# Fitting a nanobody to a Maf family protein

The starting design was a 116-residue nanobody (VHH) that lay across a largely hydrophobic face of a Maf family protein from Pseudomonadota, using its framework as well as its three binding loops, the CDRs. The target sequence may represent just one domain of the protein. All structures and effects described here were predicted by a model, and none was measured.

Target sequence: MSKEKLVLASKSAARRAMLENAGVAFEVRVAGVDEDAIKARSRDLDAAALAVRLAEAKALAVSRDDEAAWVLGSDQTLAFDGGLISKAKTLEAARGRLKSMRGKTHHLHSGAALAVKGQVVWSGVDTVQMRMRDFSEAFL

Starting nanobody: QVQLQESGGGLVQAGGSLRLSCVASGRTLSDYLMVWFRQAPGKERKFVAAIHNGGTNYAESVKGRFTISRDNAKNTVHLQMNSLKPEDTAVYYCHSLDLLGFEFYWGKGTQVTVSS

Predicted structure:
């Protein structure tokens, strides 16, 4: 079977660009995944393991519906001050989050998973240590 | 430009063991995802086990009985199959995937037959 189909189960522009730059043929197909439910069931996981779990869930959700495809799922989590950082829902919450992060070290965990025929066959995580530059209120 | 050759299949009694090997030529596979699939007659190909950089994944039906391993010096992947059952009877295929370019390669398969 020399003709395999790759599906990207992620909205990530960076992941799309990486595949496009490598000359890889792929489709994008995103299935609904209840990330809050996964986080609730995974409270004992650190941020890196959670990124992998979310990537796996996204890959599996699509793979179960397309038995011919290899499905690449991905997700990211951000860890700060020993804890997972949630996505801010308002501009005010986002601005408050950024101020509290000023001048401190963060870890960005990029999880990825590959699934075929409803089975995860590979998963991984890459971690980038970030130090936010001090920024003034004028930056916001 | 990668060629995969499986070996180590054969006939074995239930409860016995076999060790499959998959030797690659044409390119070093140390960075590739290596996967074993199996296919019983008239059935679809099913995942068995995978290995990448020491990390492993197994189908639930083989956990605790099968072990995948890699010998990078010999460019070889092994599947140790213990406590074999008649339902393990299949052609076993070695599969490799370059995670950077998503190039897929298949071996020709090796027959495993488990008699009761």

Residues are numbered sequentially along each chain, without an antibody numbering scheme. The nanobody's L33, H52 and L99 gathered around target W122, while its F47, A50 and N57 met the neighboring target V121. Target W70 lay against binder F37, H95, L97 and F104, and binder F102 reached from CDR3 into a group of aliphatic side chains. In the framework, E44 formed a salt bridge with target K117, and W106 made a hydrogen bond to target E4.

## CDR2 and the strand bearing target W122

The first mutant changed H to Y at position 52 of the binder. This CDR2 histidine had rested against target W122 and formed a hydrogen bond with it. Computed binding went down sharply from that of the starting design, and the nanobody could no longer be placed reliably. Tyrosine is also aromatic and polar, but its hydroxyl lies farther out than histidine's ring nitrogens, so it probably could not reproduce the same geometry.

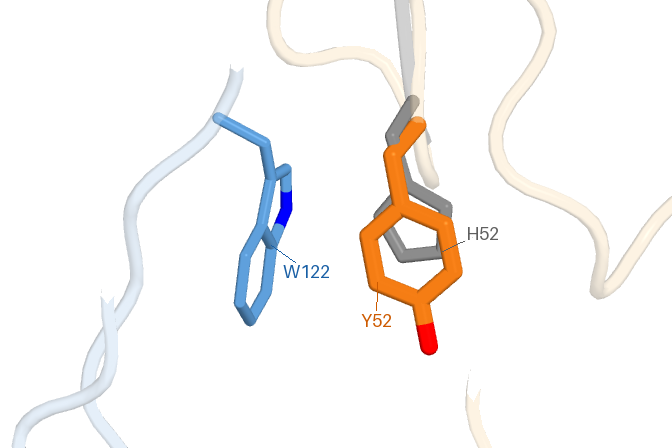
H to Y at position 52 is shown beside target W122, with the old side chain gray, the new one orange and the target residue blue. Each close-up shows one of several predicted models, with close polar atoms joined by dashes; only those that persist from model to model count as bonds in the text.

Farther along CDR2 came N to Y at position 57, where asparagine had touched target V121 and hydrogen-bonded to its backbone. The result was a large drop in computed binding, with no dependable bound arrangement. A bulky, rigid ring may have been unable to present its polar group to the strand at such close range.

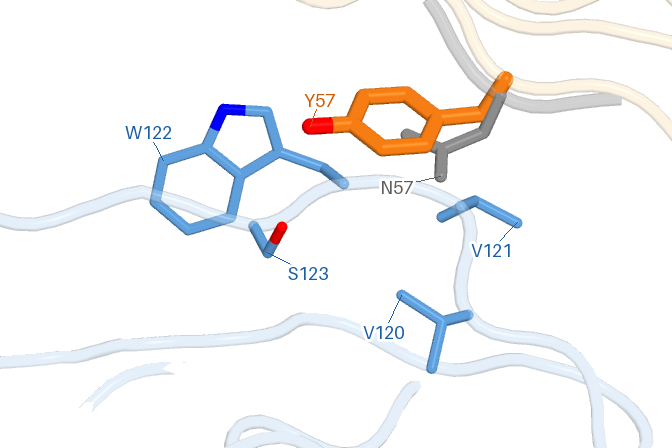
N to Y at position 57 is laid onto the earlier pose, beside target V120, V121, W122 and S123.

## The CDR3 and CDR2 contact patches

In CDR3, F to L at position 102 replaced a ring that had nestled among target L6, L19 and V24. Computed binding went far down, and the mutant's position on the target became uncertain. Since leucine is also hydrophobic, the loss suggested that the size and flat shape of phenylalanine mattered here.

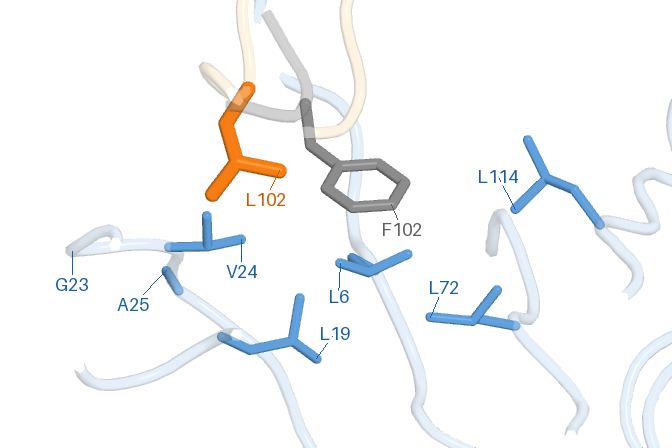
F to L at position 102 is overlaid on the earlier pose, with target L6, L19, G23, V24, A25, L72 and L114.

The next mutant combined L to I at position 99, F to R at position 102 and F to V at position 104. L99 had contacted target W122, F102 the aliphatic patch, and F104 target E4 and W70. Together these edits sent computed binding steeply down and left no trustworthy pose. Placing a charge among hydrocarbon side chains while removing aromatic surface was plausibly costly, although the individual effects could not be separated.

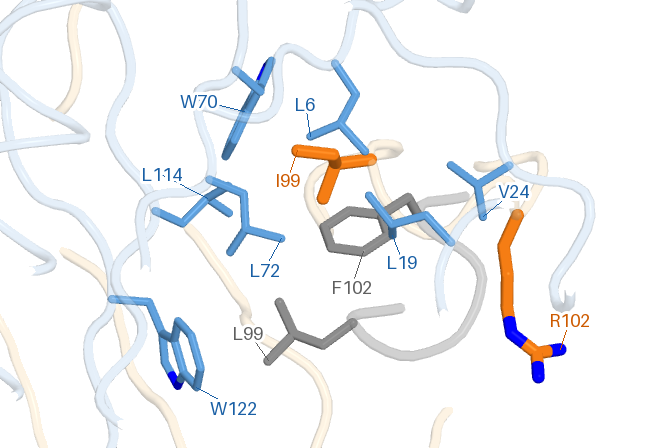
F to R at position 102 and L to I at position 99 appear on the earlier pose, with target L6, L19, V24, W70, L72, L114 and W122.

With N to V at position 57, another mutant replaced the asparagine that bonded to the backbone of target V121. Computed binding fell a long way, and the model found no convincing complex. Valine's side chain cannot form hydrogen bonds. Taken with the tyrosine result, this suggested that the site preferred a suitably placed polar group to added hydrophobic surface.

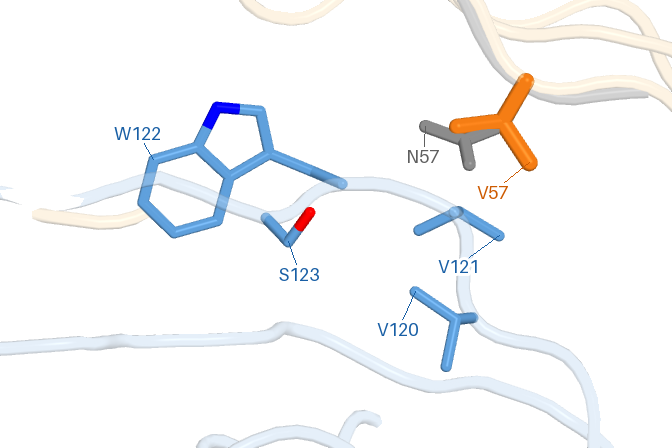
N to V at position 57 is set on the earlier pose, next to target V120, V121, W122 and S123.

A to W at position 50, G to E at position 101 and F to M at position 102 were then made together. A50 had sat against target V121, G101 had grazed target V24, and F102 had met target L6, L19 and V24. Computed binding went down heavily, and the new contacts could not be assigned with confidence. Crowding by tryptophan, a charge near a nonpolar surface and loss of the phenyl ring were all possible causes.

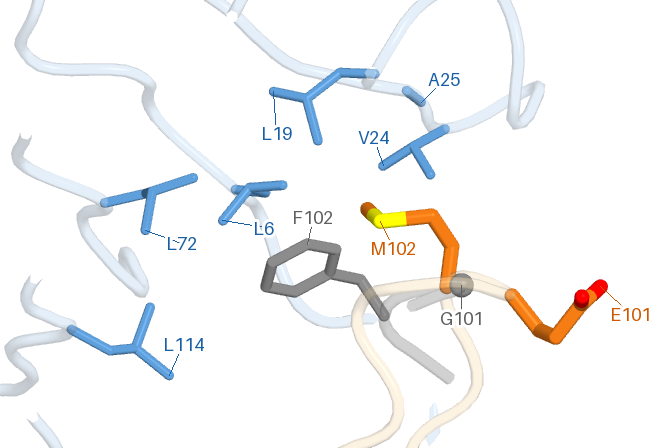
F to M at position 102 and G to E at position 101 are laid onto the earlier pose, with target L6, L19, V24, A25, L72 and L114.

Another combination joined H to V at position 52, N to M at position 57 and G to L at position 101. The histidine and asparagine had hydrogen-bonded to target W122 and V121, respectively, while the glycine skimmed target V24. Computed binding dropped far below that of the starting design, which remained the running best. No reliable pose emerged. Giving up the CDR2 hydrogen bonds was a reasonable explanation, but no single edit could be blamed.

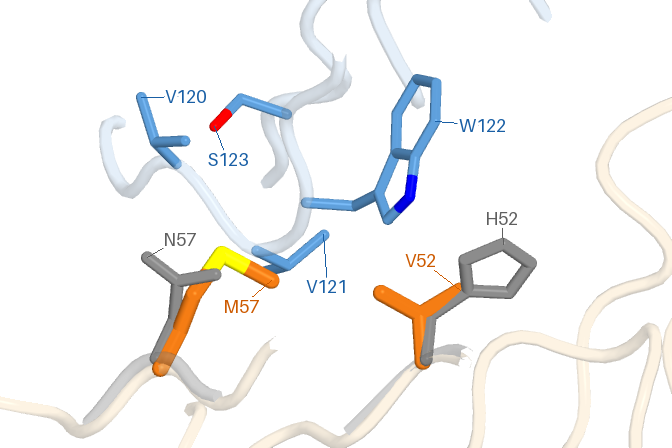
N to M at position 57 and H to V at position 52 appear on the earlier pose, beside target V120, V121, W122 and S123.

## CDR3 along the hydrophobic face

The edit L to A at position 100 shortened a CDR3 side chain that had only brushed target A22 and V24. Computed binding went up, and this mutant became the running best. Alanine made the same glancing contacts, so these did not explain the gain. Perhaps the loop settled more easily without a large side chain that was doing little at the interface.

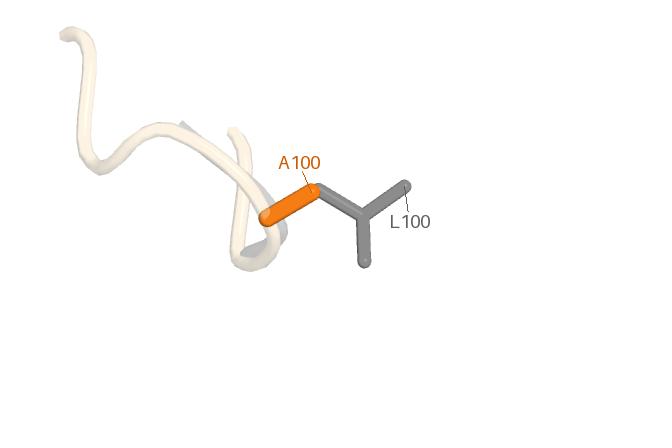
L to A at position 100 is shown with no target residue close enough to be drawn.

On that background, L to V at position 97 altered a residue lying against target W70. Up went computed binding again, and V97 was carried forward with A100. Valine kept the contact with target W70, while new contacts appeared elsewhere: binder F102 reached target L114, binder Y105 met target M1, and the backbones of binder F104 and target S2 formed a hydrogen bond. The shorter, beta-branched side chain may have let CDR3 sit closer to the target.

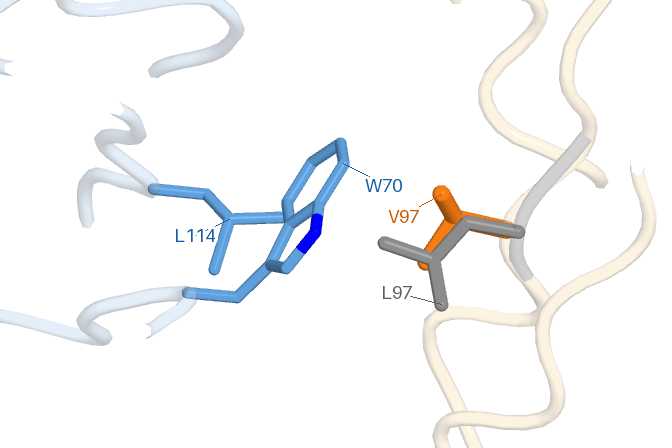
L to V at position 97 is shown with target W70 and L114.

Next, G to V at position 101 added a side chain where glycine had made only faint contact with target V24. Computed binding stayed about level, and the running best kept its glycine. Valine also merely grazed that target residue, suggesting that there was room for it but little surface for it to bury.

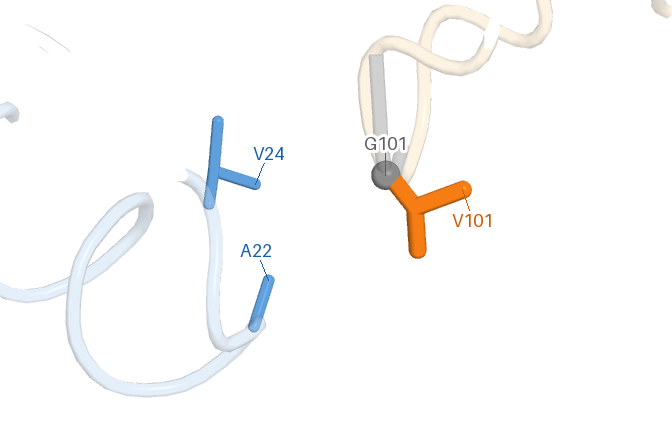
G to V at position 101 is shown near target A22 and V24.

F to N at position 102 put a small amide in place of the ring, which by then contacted target L6, L19, V24, L72 and L114. Relative to the running best, computed binding went down. The nanobody shifted, leaving its asparagine in marginal contact with target E4. Binder L33 moved from target W122 to W70, binder L99 also left target W122, and the salt bridge to target K117 broke. Binder F37 now met target K117 and binder H95 hydrogen-bonded to target E4, evidently without making up the loss. The phenyl ring had probably helped to hold the whole interface in register.

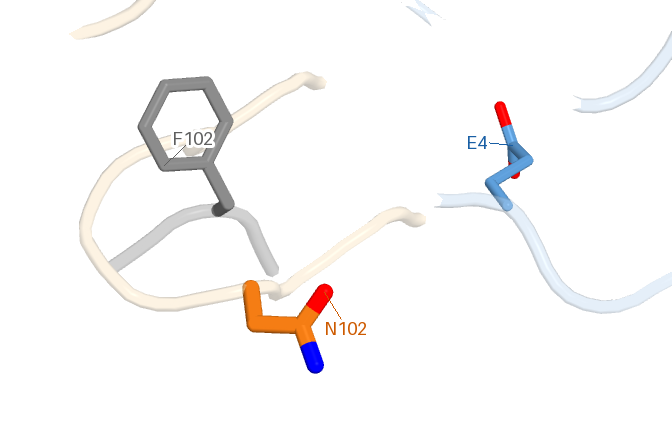
F to N at position 102 is shown near target E4, with the old binder laid onto the new pose.

## Around target V121 and W122

The leucine that leaned on target W122 from CDR3 was changed next, by L to K at position 99. A steep fall in computed binding followed, and the model could not settle on a pose. Lysine has a hydrocarbon stem, but it lacks leucine's branched shape, and its charged tip was probably costly to bury beside the tryptophan.

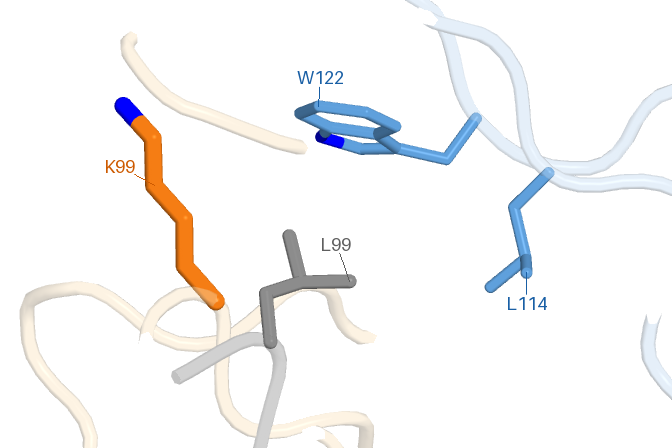
L to K at position 99 is shown with target L114 and W122.

In CDR2, A to M at position 50 lengthened the small side chain that had sat against target V121. Computed binding went down by a wide margin, with no credible placement of the nanobody. There was probably little room beyond a methyl group, a reading that also fitted the earlier combination containing tryptophan here.

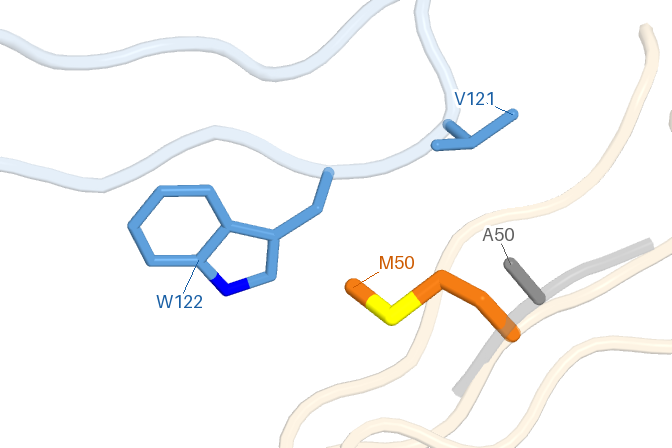
A to M at position 50 is shown with target V121 and W122.

L to V at position 99 offered a smaller, still hydrophobic replacement for the leucine against target W122. This too took computed binding far down. Valine made no consistent contact with the target, although binder L33 gained one with target V121. The site apparently needed leucine's reach as well as its nonpolar character. The same substitution had raised computed binding at position 97, showing how much an edit depends on its surroundings.

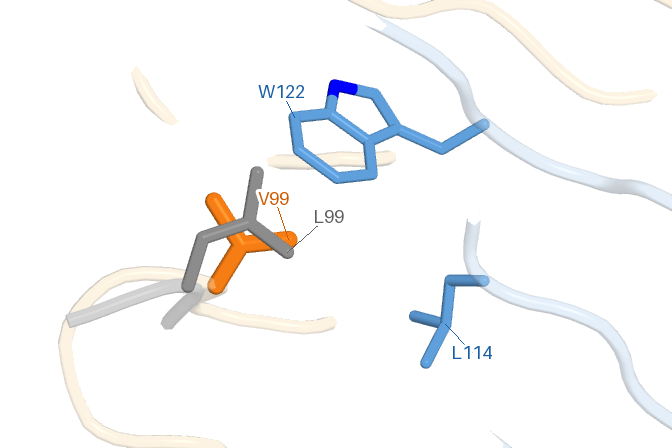
L to V at position 99 is shown beside target L114 and W122.

## The edges of the interface

At the end of CDR3, Y to R at position 105 replaced a ring resting on target M1. Computed binding was essentially unchanged, and the edit was not kept. Arginine only skimmed target M1 and S2, and the backbone hydrogen bond between binder F104 and target S2 disappeared. These contacts with the very start of the target chain therefore seemed to contribute little.

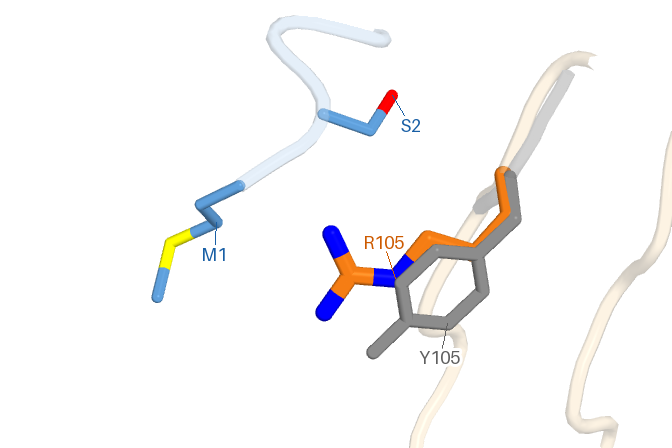
Y to R at position 105 is shown with target M1 and S2.

A mutant spanning all three loops carried L to I at position 29, N to R at position 57 and G to V at position 101. L29 in CDR1 had lacked any persistent target contact, N57 had touched target V121 and bonded to its backbone, and G101 had brushed target V24. Computed binding went up, making this the running best.

I29 still had no regular partner on the target, and V101 lightly touched target A22 and V24. R57 gave up the backbone hydrogen bond but lay along target V120 and V121, hydrogen-bonded to target S123 and formed a salt bridge with target E56 on a helix. Arginine's flexible stem and charged tip could plausibly serve both nonpolar and polar partners in a way that tyrosine, valine and methionine could not. Since the edit at position 101 had been neutral alone, arginine was the likeliest source of the gain, but no mutant isolated it.

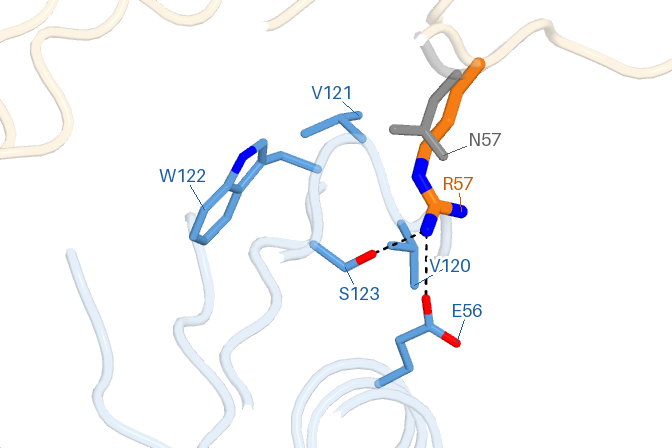
N to R at position 57 is shown with target E56, V120, V121, W122 and S123.

## The whole complex

That mutant was the best design overall, differing from the start by I29, R57, V97, A100 and V101. Its computed binding was far above that of the starting nanobody, although its interface was predicted with only moderate confidence.

Final nanobody: QVQLQESGGGLVQAGGSLRLSCVASGRTISDYLMVWFRQAPGKERKFVAAIHNGGTRYAESVKGRFTISRDNAKNTVHLQMNSLKPEDTAVYYCHSVDLAVFEFYWGKGTQVTVSS

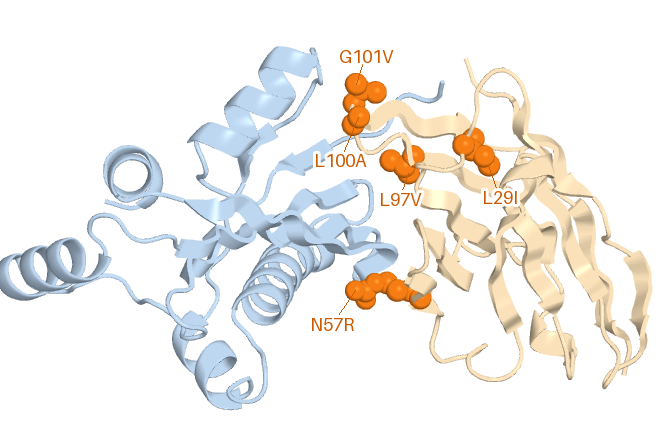
The final complex is shown with the target pale blue, the binder pale orange and the side chains that differ from the start as orange spheres.

## What this face of the target wants

The predictions favored a closely fitted hydrophobic interface. Binder position 102 did best with phenylalanine, which finally lay against target L6, L19 and L72. Target W122 was best served by leucine at binder position 99 and a hydrogen-bonding histidine at 52, alongside L33. Target W70 was covered by binder F37, H95, F104 and position 97, where valine was preferred to leucine. The framework contacts from F37, E44, F47 and W106 were retained in the final design, but those residues were never edited.

Around this core, the predictions favored alanine at binder positions 50 and 100, and a well-placed hydrogen-bond donor at 57: asparagine for the target backbone or, in the best combination, arginine reaching target E56 and S123. Binder positions 101 and 105 tolerated valine and arginine, respectively. The changes predicted to be worth avoiding were removing the ring at 102, shortening or charging 99, enlarging 50, putting tyrosine at 52, and putting tyrosine or valine at 57. Even on this hydrophobic face, computed binding appeared to depend more on the size and shape of each side chain than on hydrophobicity alone.